The target is a putative snRNP Sm-like protein from Archaea.

Target sequence: MQKPLNVLNQAINNQVIVTLKGNREYRGVLDGYDPHMNLVLKNAEELINSEVVRKLTVAIVRGDNVIYISP

Starting nanobody binder, numbered sequentially along its chain: QVQLQESGGGLVQTGGSLRLSCKASGRTSSILVMAWSRQAPGKQREFVASILRRIGLTYYSGSVKGRFTVSRDNAKETVYLQMNDLKPEDSAVYYCAAIDDIGDIGDPDDYDYWGRGTQVTVSS

Co-folded model of the target and the binder:
Amino acid sequence: MQKPLNVLNQAINNQVIVTLKGNREYRGVLDGYDPHMNLVLKNAEELINSEVVRKLTVAIVRGDNVIYISP
Amino acid sequence: QVQLQESGGGLVQTGGSLRLSCKASGRTSSILVMAWSRQAPGKQREFVASILRRIGLTYYSGSVKGRFTVSRDNAKETVYLQMNDLKPEDSAVYYCAAIDDIGDIGDPDDYDYWGRGTQVTVSS
Repeated sequence: MQKPLNVLNQAINNQVIVTLKGNREYRGVLDGYDPHMNLVLKNAEELINSEVVRKLTVAIVRGDNVIYISP
Repeated sequence: QVQLQESGGGLVQTGGSLRLSCKASGRTSSILVMAWSRQAPGKQREFVASILRRIGLTYYSGSVKGRFTVSRDNAKETVYLQMNDLKPEDSAVYYCAAIDDIGDIGDPDDYDYWGRGTQVTVSS
């Protein structure tokens, strides 16, 4: 459990892919996170069923929705 | 169920300062972001500033950056907007807003909860 925050800290300022429930993804530059794995992404794209449906300048994503995060 | 209440609006001269407050009540633990937006008559709502509740990261619109400061007091469930060097174009109803799930922090349409607003009028 302690390792997830360490992985997030290493990913700060890097592009990440955040996978959520319901075939939703956010791709963007990780700008911040908290102990509850709530995430802030800059210059993000929202994808539904692998299709970009909108762009977000600074996205906040609640950690409860996150399945995994990958570079 | 989150309720937001703004205070601190009023009349101020150009070049003056004003501090707005927004108190959150209800299920405040769910709040991720608190922000200020404003709307002048005949104009669209405009994002002003935001602050992340837990880590204090802040974001500002270009029109207010360097003049306005958003801050928080989590013990009081309150955020503040310190407005300095006020200009007539800053006249608007200022709204407190919050996100509790997902959204673009800079897009007023992505905010889940809204206060009733407080009027700020800057005389020339």

All structures and binding outcomes here are computed predictions, not measurements.

## Mutant 1

Assess whether leucine in place of the binder's Gly106, a CDR3 residue without steady target contact, is likely to gain or lose affinity.

Prediction: Likely to gain affinity. Leu106 packs against the target's Thr57 and Val58, probably burying surface that glycine left uncovered, although the binder's Ile102 loses contact with target Val61. This mutant becomes the template, the best design so far and the basis for further edits.

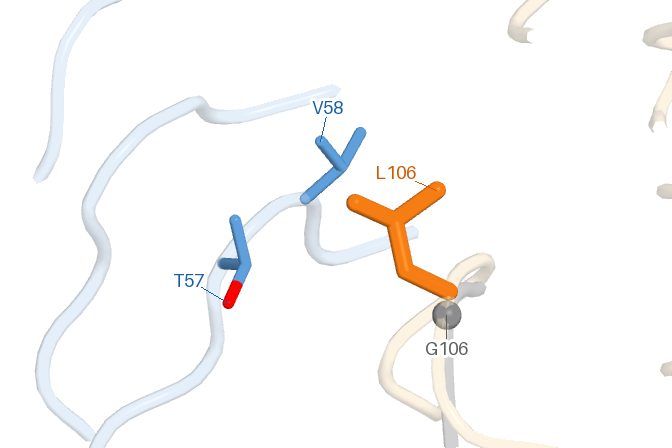
Leucine in place of Gly106 beside Thr57 and Val58, with the old residue gray, the new one orange and target residues blue. Throughout, dashed lines are the polar contacts of just the one model drawn; only those that persist from model to model count as bonds in the text.

## Mutant 2

True or false: tryptophan in place of Asp100 and threonine in place of Asp104, both in CDR3, strengthen binding. Asp100 makes a backbone hydrogen bond with target Arg62. Asp104 rests against target Leu56 and Thr57 and hydrogen-bonds to the backbone of Thr57 and Val58.

Prediction: False; binding gets much weaker, and no reliable complex emerges. Tryptophan may crowd the loop, or threonine may miss aspartate's hydrogen bonds.

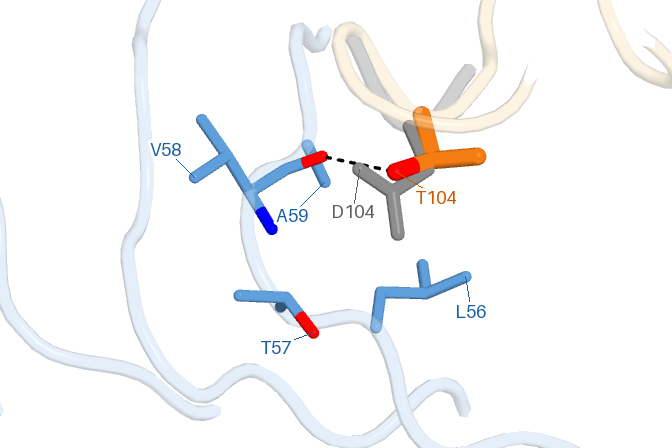
Threonine in place of Asp104, with target Leu56 through Ala59.

## Mutant 3

Do leucine in place of Asp101 and phenylalanine in place of Ile105 strengthen binding? In CDR3, Asp101 pairs backbones with target Arg62 and hydrogen-bonds to Asn65. Ile105 pairs backbones with target Val58 and packs against Val58 and Ile60.

Prediction: No, binding gets far weaker, leaving the binder's position uncertain. Leucine's side chain cannot hydrogen-bond and phenylalanine may be too large; either could be responsible.

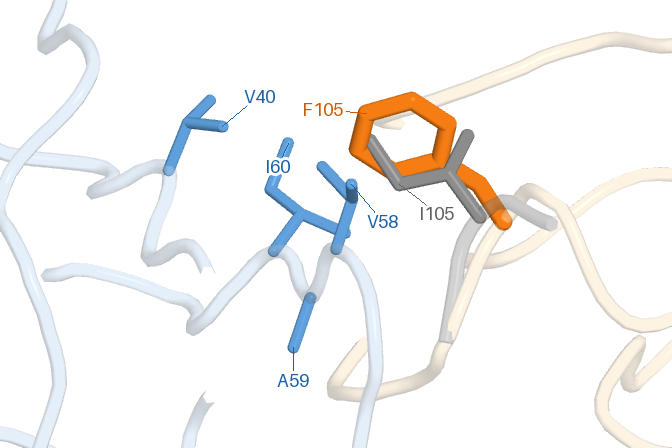
Phenylalanine in place of Ile105, near target Val40, Val58 and Ile60.

## Mutant 4

Assess how asparagine in place of Gly103 affects affinity. This CDR3 glycine forms a backbone-to-backbone hydrogen bond with target Ile60.

Prediction: Likely to lose a great deal of affinity, with no dependable binding arrangement. The close approach to the target's strand probably needs glycine's small size or backbone flexibility.

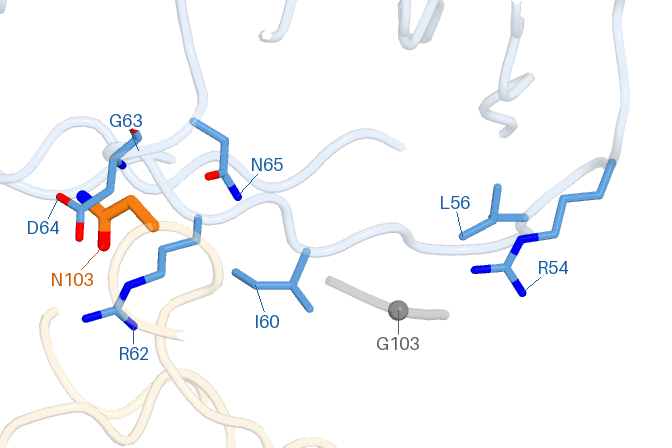
Asparagine in place of Gly103, overlaid on the template's pose near target Leu56, Ile60 and Arg62.

## Mutant 5

True or false: asparagine in place of Asp104, which grips target Leu56, Thr57 and Val58, strengthens binding.

Prediction: False; binding weakens sharply. Asn104 still touches target Leu56 and bonds to Val58's backbone, but loses Thr57. The shapes are similar, so the likely cause is chemical: aspartate's charged oxygens both accept hydrogen bonds from backbone NH groups, whereas neutral asparagine trades an acceptor for a donor.

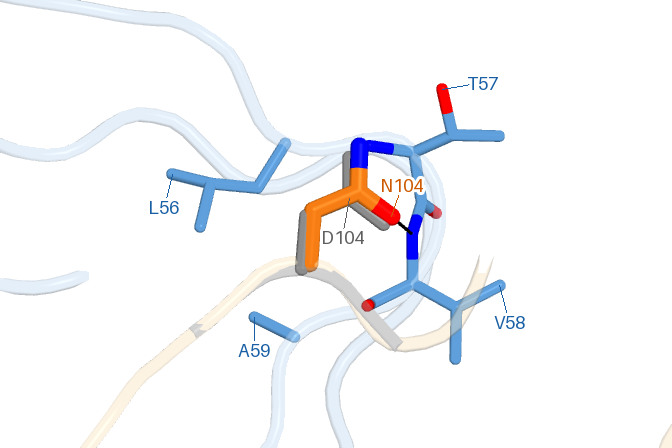
Asparagine in place of Asp104, with target Leu56 through Ala59.

## Mutant 6

Do tyrosine in place of Asp100 and valine in place of Ile102 strengthen binding? Asp100's backbone bonds to target Arg62, while Ile102, also in CDR3, leans on target Tyr26.

Prediction: No, binding gets weaker. Yet Tyr100 keeps the backbone bond, and Val102 touches both Tyr26 and Val61 of the target. The contacts do not explain the loss.

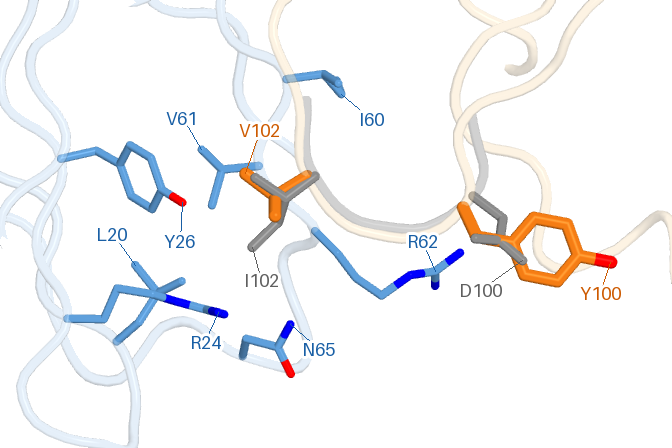
Tyrosine in place of Asp100 and valine in place of Ile102, near target Tyr26, Val61 and Arg62.

## Mutant 7

Assess the effect on affinity of aspartate in place of Leu32 and glutamate in place of Ile99. Leu32, in CDR1, lies against target Asn38, Ile60 and Arg62; Ile99, in CDR3, also covers Ile60.

Prediction: Likely to lose affinity heavily, and the complex cannot be placed with confidence. Burying charges against nonpolar Ile60 is probably costly, though each edit's share is unknown.

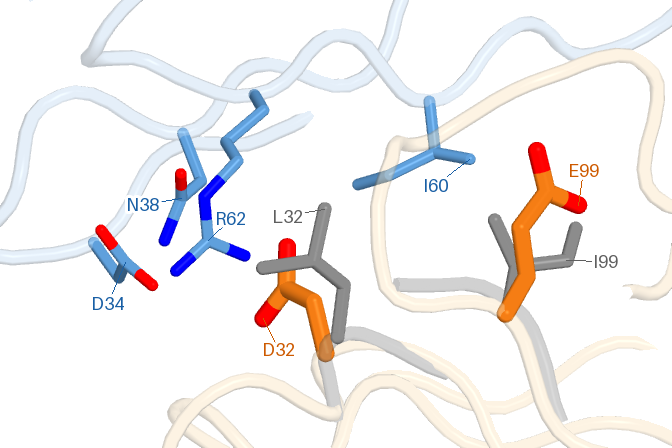
Aspartate in place of Leu32 and glutamate in place of Ile99, overlaid on the template's pose near target Asn38, Ile60 and Arg62.

## Mutant 8

True or false: serine in place of Asp101 and asparagine in place of Asp104 strengthen binding. These aspartates hold target Arg62 and Asn65, and Leu56 through Val58, respectively.

Prediction: False; binding falls steeply. Ser101 only grazes target Ile60 and Arg62, and Asn104 keeps Leu56 and Val58 but again lacks Thr57. The asparagine edit alone could account for the drop.

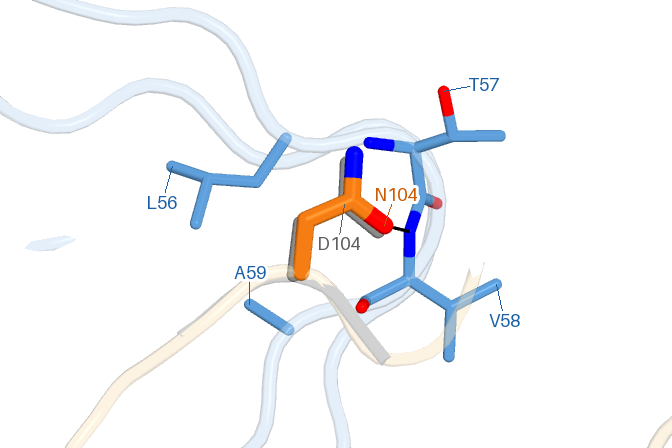
Asparagine in place of Asp104, beside target Leu56, Thr57 and Val58.

## Mutant 9

Do isoleucine in place of Asp101 and serine in place of Gly103 strengthen binding? The old residues pair with the backbones of target Arg62 and Ile60, and Asp101 also bonds to Asn65.

Prediction: No, binding gets much weaker, without a trustworthy structure. Even serine may be too large at 103, but losing the polar side chain at 101 could also be responsible.

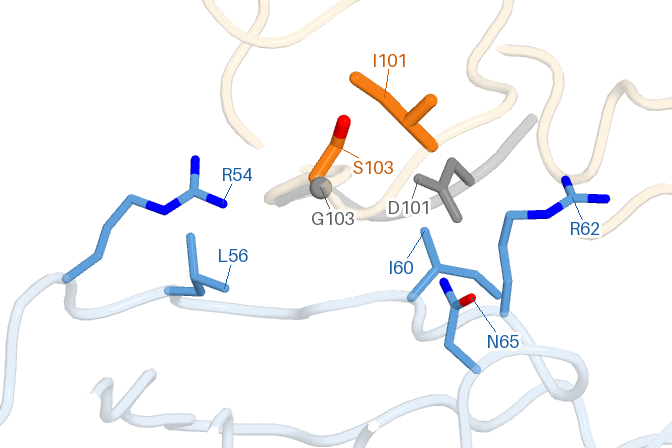
Isoleucine in place of Asp101 and serine in place of Gly103, near target Ile60, Arg62 and Asn65.

## Mutant 10

Assess how glycine in place of the binder's Arg54 and valine in place of Ile105 affect affinity. This CDR2 arginine rests on target Asp34 and His36; Ile105 engages target Val58 and Ile60.

Prediction: Likely to gain affinity. Val105 preserves isoleucine's contacts, while Gly54 merely brushes target Asp34. The binder's Ile55 now reaches target Gly32 and Val40, and its Leu57 also reaches Val40. CDR2 may be settling closer, though neither edit can be credited separately. Both enter the template.

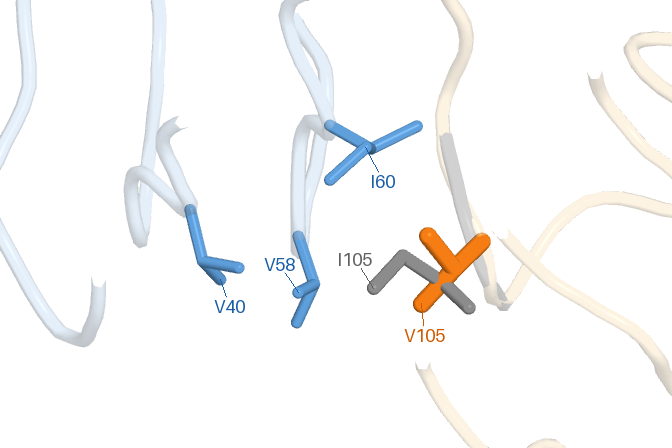
Valine in place of Ile105, with target Val40, Val58 and Ile60.

## Mutant 11

True or false: tryptophan in place of Asp101 and isoleucine in place of Asp104 strengthen binding. Asp101 hydrogen-bonds with target Arg62 and Asn65, and Asp104 with Thr57 and Val58.

Prediction: False; binding is far weaker, and no convincing complex forms. These hydrophobic side chains probably leave polar target groups without partners.

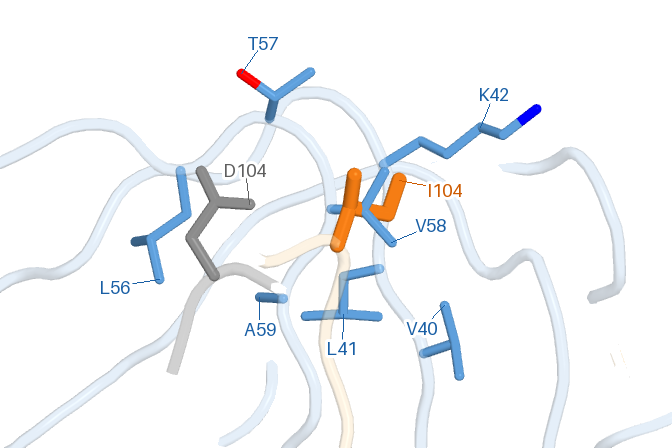
Isoleucine in place of Asp104, overlaid on the template's pose near target Leu56 through Ala59.

## Mutant 12

Do tyrosine in place of Asp101 and asparagine in place of Asp104 strengthen binding? Asp101 meets target Arg62 and Asn65; Asp104 meets Leu56 through Val58.

Prediction: No, binding gets weaker. Tyr101 keeps the backbone pairing and packs against target Arg62, but loses Asn65. Asn104 retains only Leu56, while the binder's Leu52 gains target Ile60. The added packing may partly offset the missing hydrogen bonds.

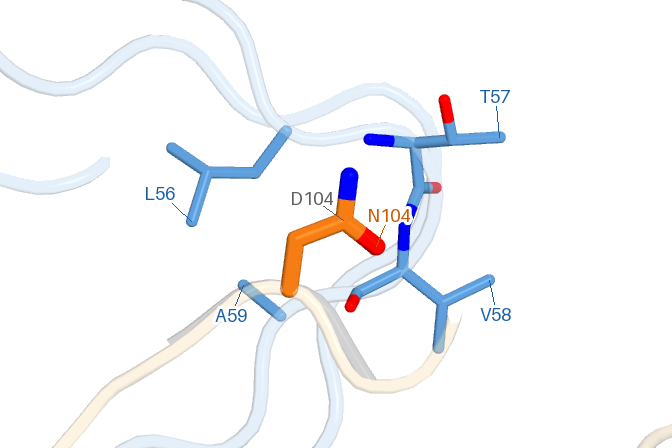
Asparagine in place of Asp104, near target Leu56 through Ala59.

## Mutant 13

Assess the affinity of the current template with isoleucine in place of Asp101, partner of target Arg62 and Asn65, and serine in place of Gly103, partner of target Ile60.

Prediction: Likely to lose much affinity, again with no reliable placement. The edits adopted at 54 and 105 do not rescue this pair, which probably disrupts CDR3's pairing with the target.

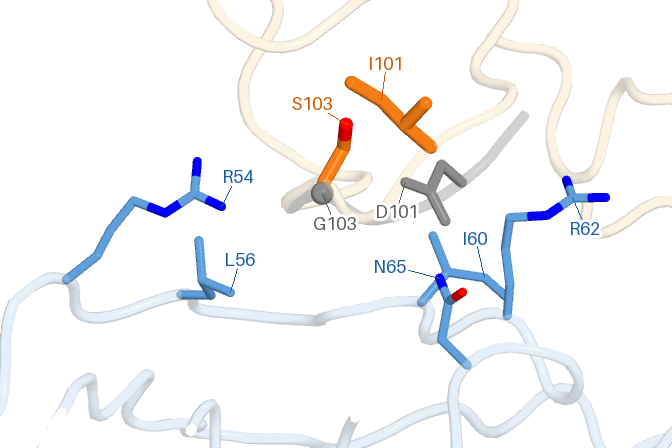
Isoleucine in place of Asp101 and serine in place of Gly103, with target Ile60, Arg62 and Asn65.

## Mutant 14

True or false: arginine in place of Leu57 and lysine in place of Asp104 strengthen binding. Leu57, in CDR2, contacts target Asp31 and Val40; Asp104 bonds to the target backbone at Thr57 and Val58.

Prediction: False; binding declines greatly and the arrangement is unresolved. Lysine cannot accept aspartate's hydrogen bonds, a plausible cause, though arginine may also suit Val40 poorly.

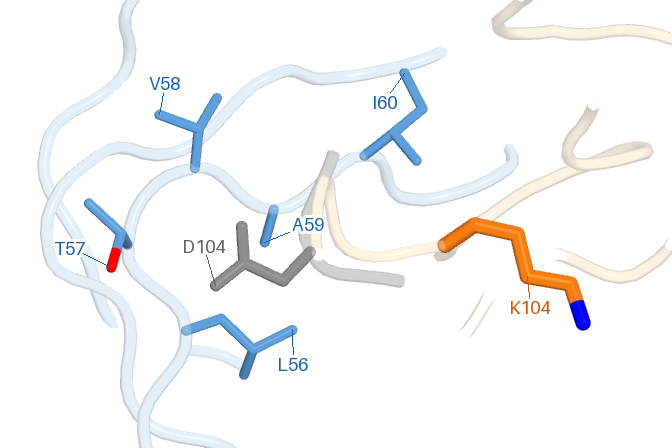
Lysine in place of Asp104, overlaid on the template's pose near target Leu56 through Ile60.

## Mutant 15

Do valine in place of Arg53 and methionine in place of Leu57 strengthen binding? In CDR2, Arg53 only skims target Asp34, while Leu57 packs against target Asp31 and Val40.

Prediction: Yes, binding strengthens. Val53 has no steady contact, and Met57 touches Asp31 and Val40 only lightly. The binder's Ile55 loses target Gly32, and its Tyr59 loses a hydrogen bond to Asp31. These changes offer no explanation for the gain. Both edits join the template.

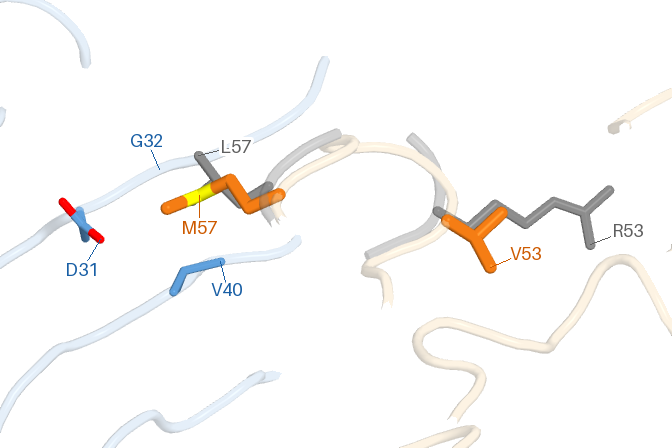
Valine in place of Arg53 and methionine in place of Leu57, near target Asp31, Gly32 and Val40.

## Mutant 16

Assess how lysine in place of Asp104 and glutamate in place of Asp110 affect affinity. Asp104 holds target Leu56 through Val58, and Asp110, also in CDR3, forms a salt bridge with the target's Arg54.

Prediction: Likely to lose affinity severely, with no credible complex. Glutamate preserves the charge at 110, making the charge reversal at 104 the likelier, though unproven, cause.

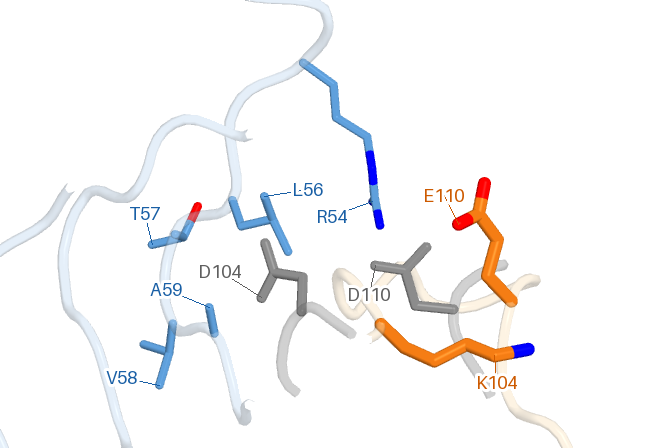
Lysine in place of Asp104 and glutamate in place of Asp110, overlaid on the template's pose near target Arg54, Thr57 and Val58.

## What the predictions favor

Mutant 15 is the best overall, carrying Val53, Gly54, Met57, Val105 and Leu106. Its interface is confidently modelled, and it is predicted to bind far better than the starting design.

Final sequence: QVQLQESGGGLVQTGGSLRLSCKASGRTSSILVMAWSRQAPGKQREFVASILVGIGMTYYSGSVKGRFTVSRDNAKETVYLQMNDLKPEDSAVYYCAAIDDIGDVLDPDDYDYWGRGTQVTVSS

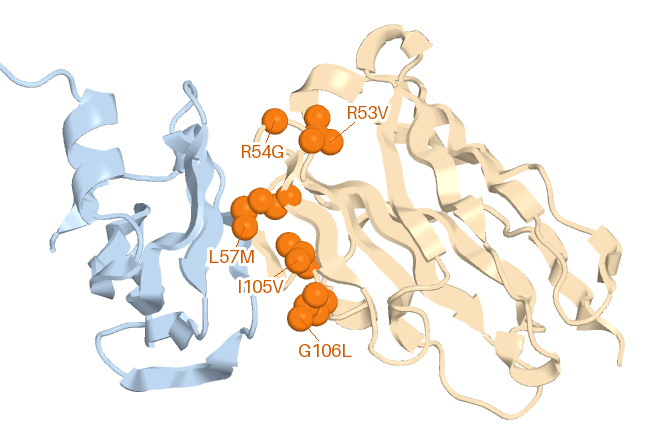
The final complex, with the target pale blue, the binder pale orange and side chains changed from the start as orange spheres.

The predictions favor a CDR3 that pairs its backbone with target Val58, Ile60 and Arg62 through binder positions 105, 103 and 101. They favor glycine at 103 and aspartate at 104, facing the target's Thr57 and Val58 backbone. Asp101 bonding to target Asn65 and Asp110 pairing with target Arg54 also seem worth keeping, though neither was edited alone.

Nonpolar side chains complete the modelled interface: binder Leu32, Val33, Ile99 and Val105 on target Ile60, Leu52 and Ile55 on Val40, Ile102 on Tyr26 and Val61, and Leu106 on Thr57 and Val58. CDR2 appears more adaptable and does not need its arginines. The predictions argue against adding a side chain at 103, removing the negative charge at 104, or pressing charged residues against target Ile60.